Reading a nanobody interface on an aminotransferase

The surface this nanobody covers is mostly helical, with acidic side chains lying beside a patch of hydrophobic ones. It belongs to an aspartate aminotransferase family protein from Actinomycetota, of which the sequence here may be a single domain. Every structure is a prediction, and every statement about binding is drawn from those predictions, with nothing measured.

Target: MEQTLAVAAGAEEAIGRLDYVEMVRPRQLSVVTFRRIGWTPQEYQEWSESLLRAHFAFVTPTRHGEETVARFAIVNPRTTREDIVAILETMA

Starting nanobody: QVQLQESGGGLVQPGGSLRLSCAASGSDLDFLMEGWYRQVPGKERELVATIFARGGTMFADSARGRFTISRGNAKNTVYLQMNNLKPEDTAVYYCWSISREDRSRPTWGQGTQVTVSS

Backbone model:
Amino acid sequence: MEQTLAVAAGAEEAIGRLDYVEMVRPRQLSVVTFRRIGWTPQEYQEWSESLLRAHFAFVTPTRHGEETVARFAIVNPRTTREDIVAILETMA
Amino acid sequence: QVQLQESGGGLVQPGGSLRLSCAASGSDLDFLMEGWYRQVPGKERELVATIFARGGTMFADSARGRFTISRGNAKNTVYLQMNNLKPEDTAVYYCWSISREDRSRPTWGQGTQVTVSS
Repeated sequence: MEQTLAVAAGAEEAIGRLDYVEMVRPRQLSVVTFRRIGWTPQEYQEWSESLLRAHFAFVTPTRHGEETVARFAIVNPRTTREDIVAILETMA
Repeated sequence: QVQLQESGGGLVQPGGSLRLSCAASGSDLDFLMEGWYRQVPGKERELVATIFARGGTMFADSARGRFTISRGNAKNTVYLQMNNLKPEDTAVYYCWSISREDRSRPTWGQGTQVTVSS
């Protein structure tokens, strides 16, 4: 639990340094909700499918109001900050 | 209906560089993702790098920081730039792709040999 919260805080920090993503709202425990600036719902779905097909990550787009956004729910204690940064690089 | 052709493999000394190319031809060249796998004889193919439809990238840990992947807009070509090559990078490198329209199976190239040796 404590490791997943630290990784989630690191994810929030990493998103803040990138110019192509931004937080949708402040982090809630281990849940990080953010957007890829300029993406349509189709782009999120294709991205999520691509990560799954590559056996790289399971990241499912979600809704925030009427907008499709990305969400990390960091519940696996083996998830690392490097894993999160690598996922964010797939979104550039 | 997609065909992939790798080029740029060869023999290189440790510390050297190579640039692999993967040229795509045929119909349905609107790709969801493209990339590179490699295979050492007797082992399973392993992922090296992927580039996604919008330009994001993904790398195996062994390649991160040494390799880059990019797309040439003019030629439907994907490049793998490999720097600081090591003997363990010796393998057959395969390019692969998944078209956005036909997602049922990846298309694979024929492979190009990369050998890193003194």

Residues are numbered sequentially along each chain, without an antibody numbering scheme. Substitutions are always in the binder, and each mutant is made from and compared with the running best, initially the starting nanobody.

Q: What does F52V, in CDR2, do?

A: Computed binding goes down. Binder F52 rests against target S50, L51 and T90, whereas the valine mutant cannot be placed reliably. Valine is hydrophobic too, but probably too short to fill the ring's space.

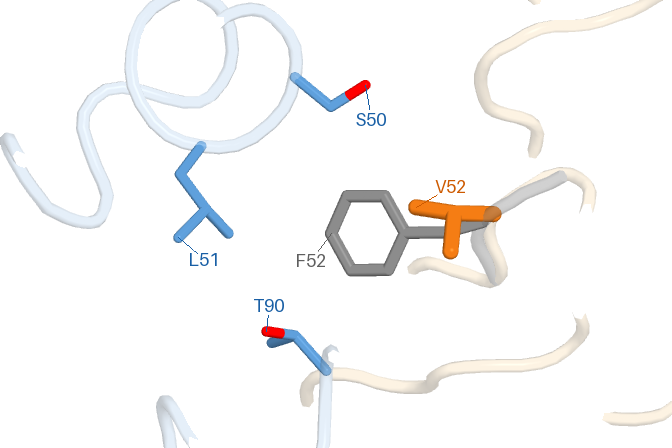
F52V laid onto the earlier pose near target S50, L51 and T90, with the old side chain gray, the new one orange and target residues blue. These views use one predicted model apiece and draw its polar contacts as dashes; the text counts only contacts that most of the models share.

Q: How does R54W, also in CDR2, fare?

A: Computed binding goes up sharply. The arginine lies against target E43 and forms a salt bridge with it. Tryptophan instead settles against target W39, E46 and W47 and hydrogen-bonds to the backbone of T90. Burying a broad ring beside the target's aromatic residues seems to outweigh the lost charge pair. This mutant becomes the running best.

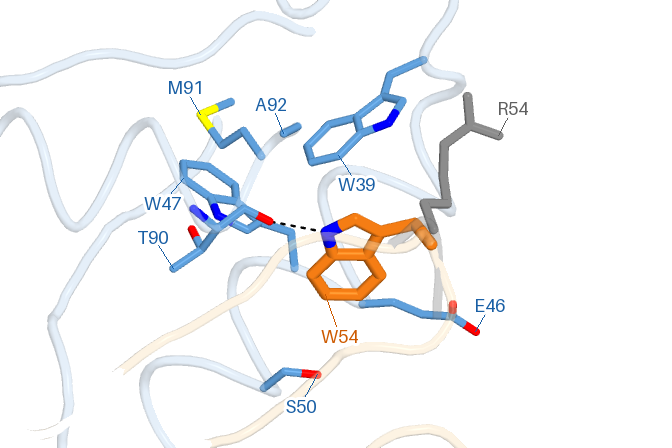
R54W with target W39, E46, W47, S50, T90, M91 and A92.

Q: What happens with F52I?

A: Computed binding goes a long way down. The phenylalanine's fit against target S50, L51 and T90 gives way to an uncertain placement of the binder. Isoleucine is larger than valine, but a branched chain apparently cannot stand in for a flat ring.

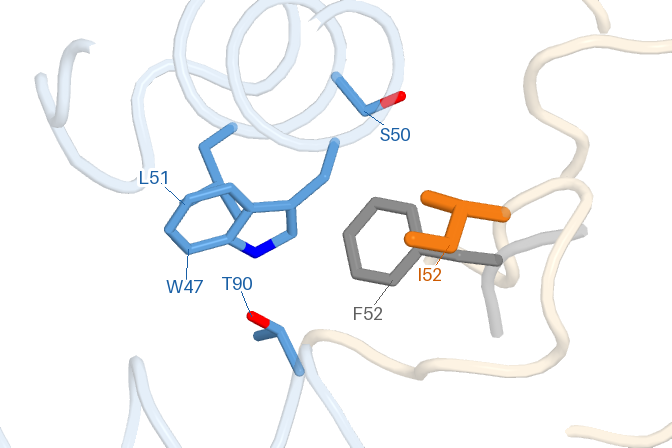
F52I with target W47, S50, L51 and T90.

Q: What comes of A53R, in CDR2?

A: Computed binding stays about level. The alanine has no lasting contact with the target, and arginine only grazes target E46. A positive charge near an acidic residue seems to add little without a settled pairing. The running best keeps alanine.

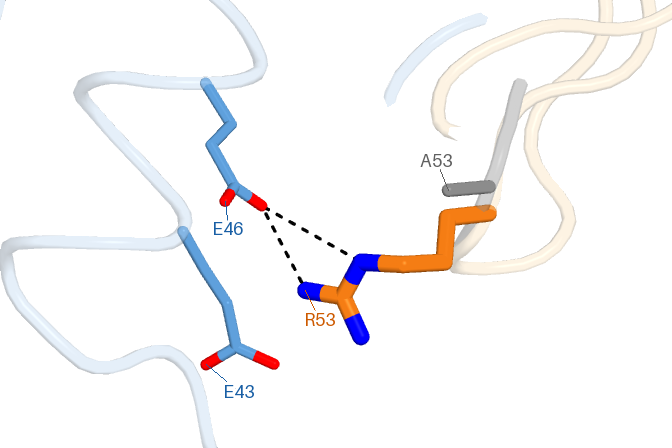
A53R with target E43 and E46.

Q: How does L32F, in CDR1, compare?

A: It sends computed binding down. Leucine leans on target E46, and phenylalanine touches both E46 and S50. The contacts do not explain the decline, but they show that touching more of the target need not help.

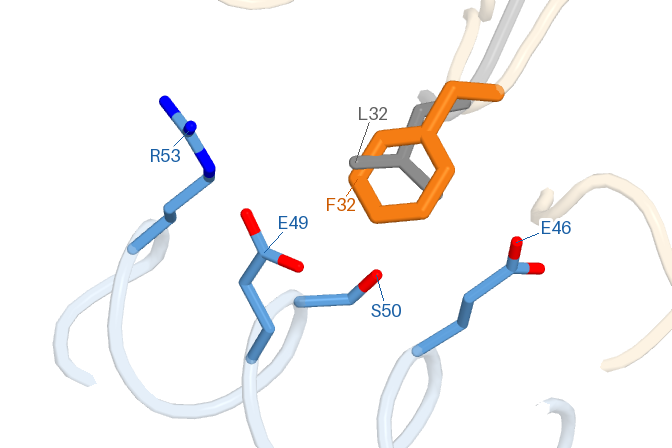
L32F with target E46, E49, S50 and R53.

Q: What is the effect of M58F, in CDR2?

A: Computed binding goes down steeply. Methionine nestles against target A54, F56 and T90. Phenylalanine keeps only F56, and the binder shifts position. A flexible chain can probably follow this surface in a way that a rigid ring cannot.

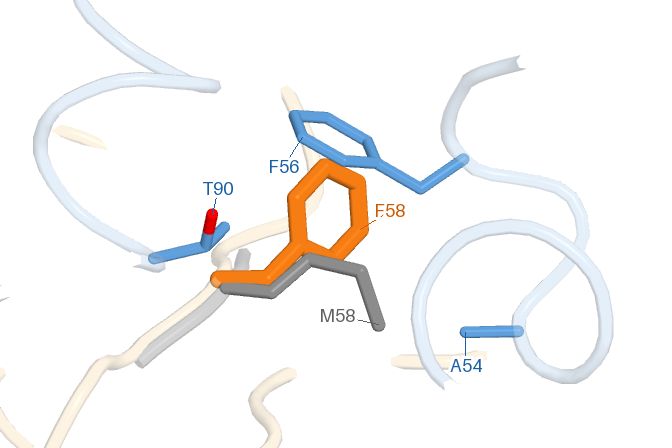
M58F with target A54, F56 and T90.

Q: What does R103L, in CDR3, change?

A: Computed binding hardly moves. The arginine forms salt bridges with target E46 and E49 and lies against E49. Leucine gives these up but retains the backbone hydrogen bond to target R53. The bridges may be worth little because water competes for the charges. The running best keeps arginine.

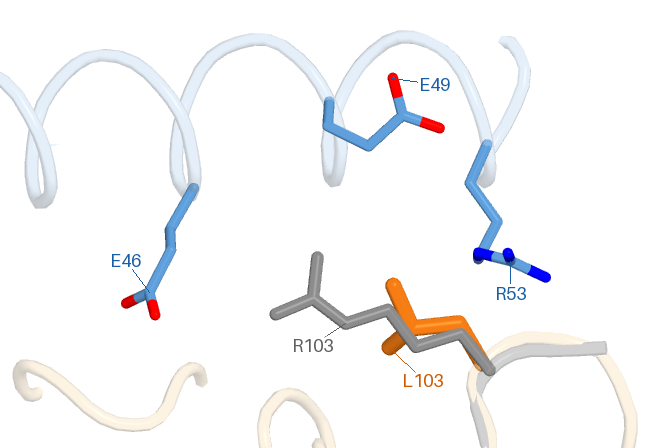
R103L with target E46, E49 and R53.

Q: How about W54H?

A: Down goes computed binding. Histidine preserves the contacts with target W39 and W47 and the hydrogen bond to the T90 backbone, but loses E46. Binder T57 also loses its backbone hydrogen bonds with target E89 and T90. The smaller, more polar ring probably fills the site less well.

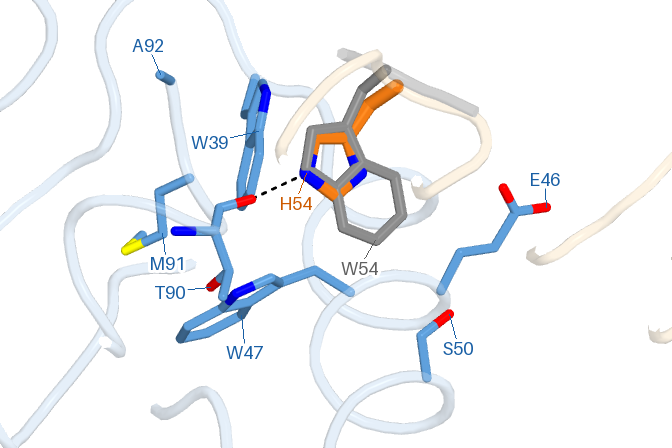
W54H with target W39, E46, W47, S50, T90, M91 and A92.

Q: Where does G56H, in CDR2, lead?

A: With this substitution, computed binding goes down. Glycine just brushes target E89, T90 and A92, while histidine presses on T90 and the surrounding contacts rearrange. Binder L32 gains target E49, and binder M33 and F52 gain target A54. Meanwhile binder F52 loses target T90, and binder W54 loses target W39 and E46. The added bulk may nudge these aromatic residues out of their seats.

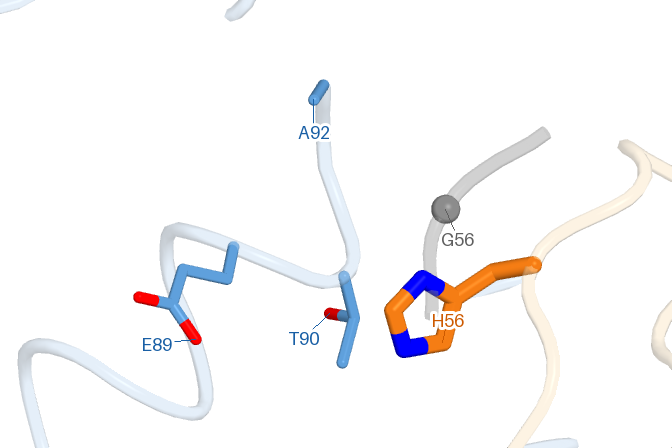
G56H with target E89, T90 and A92.

Q: What follows from R100K, in CDR3?

A: Computed binding is essentially unchanged. Lysine keeps the salt bridge with target E46, so either positive side chain appears to serve. Binder T57 loses its backbone hydrogen bonds with target E89 and T90 here too, which suggests that their loss alone does not explain W54H. The running best keeps arginine.

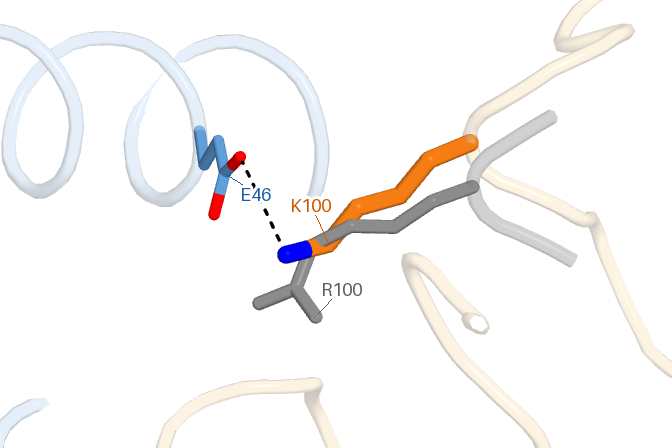
R100K with target E46.

Q: What does W54S do?

A: It takes computed binding far down. Tryptophan covers target W39, E46 and W47 and bonds to the T90 backbone, but with serine no dependable binding position emerges. A small polar side chain presumably leaves that surface unfilled.

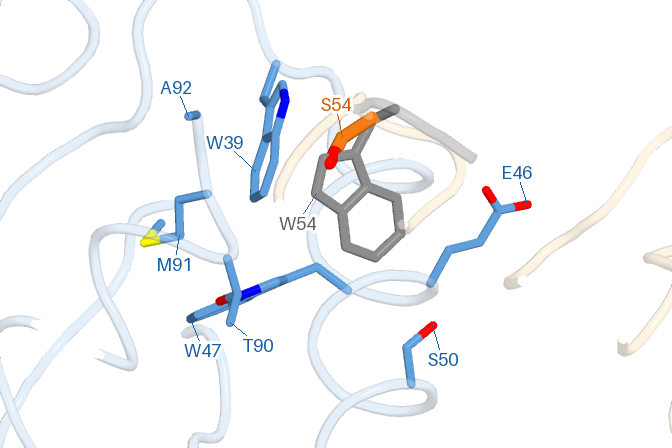
W54S with target W39, E46, W47, S50, T90, M91 and A92.

Q: How does I98R, in CDR3, turn out?

A: Computed binding goes up. Isoleucine makes only glancing contact with target R53. The new arginine sits close to that same positive residue, and binder R103 loses its backbone hydrogen bond to it. Both changes would ordinarily be unfavorable, so the contacts leave the gain unexplained. The running best now carries R54W+I98R.

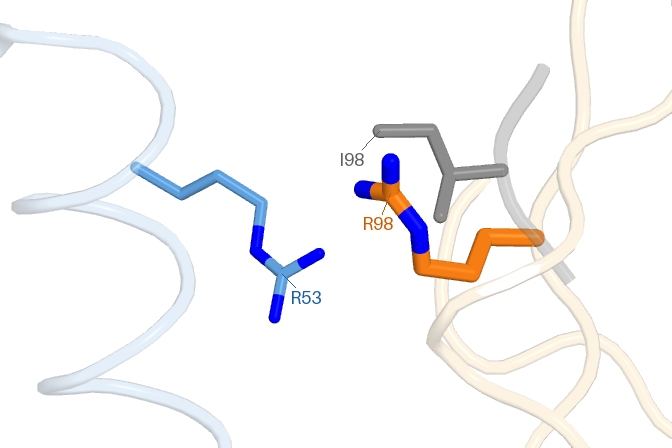
I98R with target R53.

Q: What is the result of F52N?

A: Computed binding goes down by a wide margin. With the ring gone from target S50, L51 and T90, the prediction cannot settle on a pose. Asparagine is small and polar, likely a poor partner for the hydrophobic target L51.

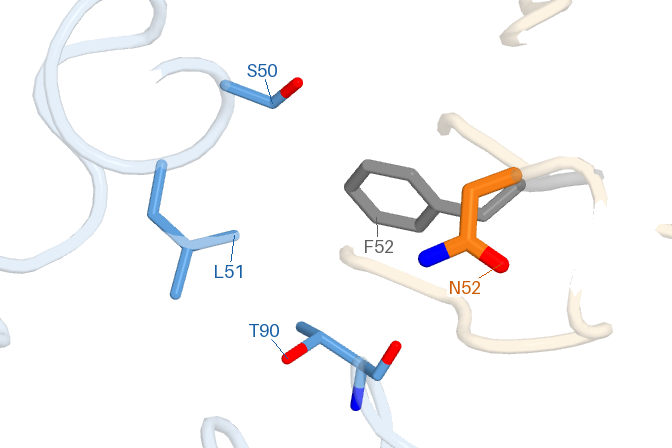
F52N laid onto the earlier pose, with target S50, L51 and T90.

Q: And F52Q?

A: Again computed binding goes far down. Glutamine reaches further than asparagine, yet no trustworthy arrangement replaces the phenylalanine's contacts with target S50, L51 and T90. Together, the mutants at this position suggest a need for a large, flat, hydrophobic side chain.

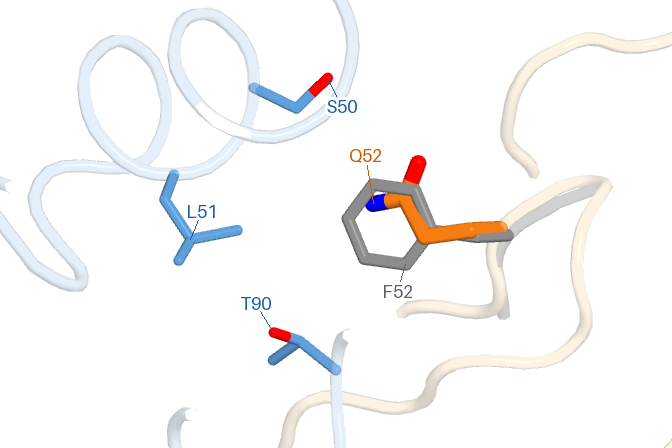
F52Q laid onto the earlier pose, with target S50, L51 and T90.

Q: What does A53R do in the present running best?

A: This time computed binding goes up. Where alanine makes no steady contact, arginine now forms salt bridges with target E43 and E46, which plausibly account for the gain. The background differs from the earlier attempt only by I98R, so the value of A53R appears to depend on that substitution, though the contacts do not show how. The running best becomes A53R+R54W+I98R.

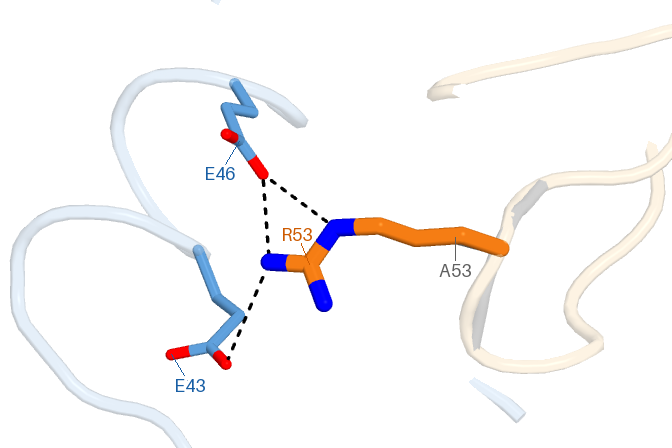
A53R with target E43 and E46.

Q: How does G56R fare?

A: Computed binding goes down heavily. In the running best, the glycine's backbone hydrogen-bonds to the backbone of target A92. With arginine, the binder's position becomes uncertain. As with histidine, a large side chain probably crowds a spot where the chains approach closely.

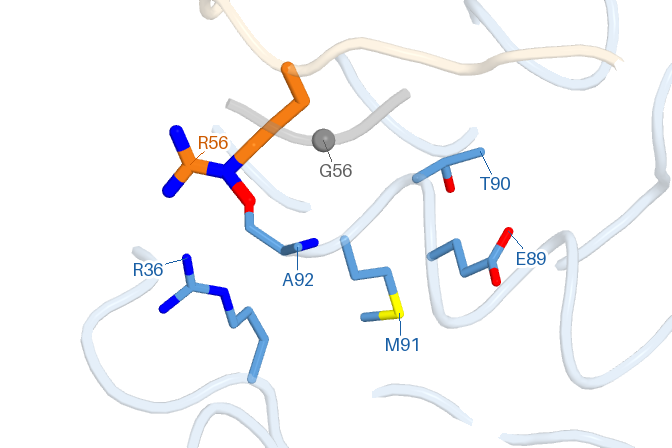
G56R with target R36, E89, T90, M91 and A92.

Q: What happens with S104R, in CDR3?

A: Computed binding goes down a great deal. Serine lightly touches target R53, while arginine finds no stable partner. Elsewhere, binder R53 loses its salt bridge with target E43, and binder G56 loses its backbone bond with target A92. The substitution seems to unsettle the CDR2 contacts while supplying nothing in return.

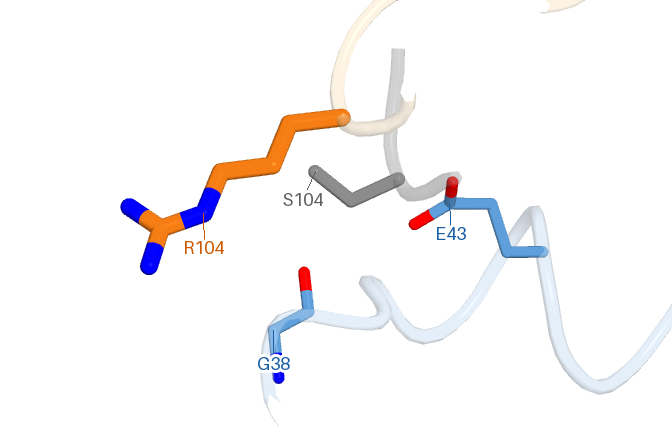
S104R with the old binder laid onto the new pose, showing target G38 and E43.

The overall best is A53R+R54W+I98R. Its computed binding is far above that of the starting nanobody, and its interface is predicted with confidence.

Final nanobody: QVQLQESGGGLVQPGGSLRLSCAASGSDLDFLMEGWYRQVPGKERELVATIFRWGGTMFADSARGRFTISRGNAKNTVYLQMNNLKPEDTAVYYCWSRSREDRSRPTWGQGTQVTVSS

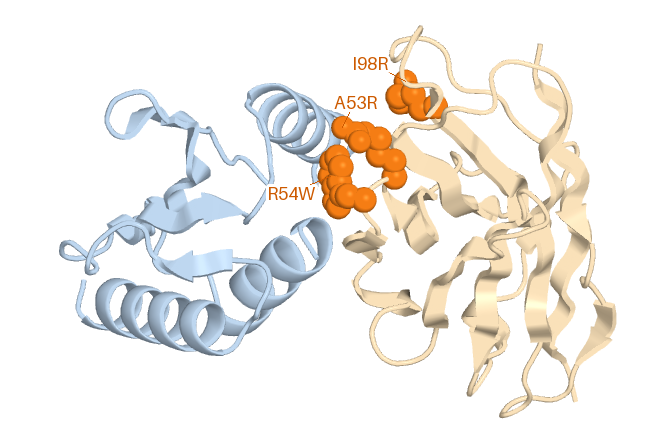
The whole final complex, with the target pale blue, the binder pale orange and the side chains that differ from the start as orange spheres.

For this target, the predictions favor an interface carried by CDR2. Binder position 52 is best served by phenylalanine against target S50, L51 and T90, and position 54 by tryptophan against target W39, E46 and W47. Flexible methionine suits position 58, beside target A54, F56 and T90. Glycine at 56 appears to leave room for the binder backbone at 56 and 57 to pair with target E89, T90 and A92. In CDR1, leucine is preferred to phenylalanine at 32.

The predictions favor positive charge only in particular places. Arginine at binder 53 pairs with target E43 and E46 when arginine is also present at 98, itself favored for unclear reasons. Position 100 accepts arginine or lysine opposite target E46, and 103 tolerates losing its charge. They argue against smaller or polar replacements at 52 and 54, bulk at 56, phenylalanine at 58 and arginine at 104.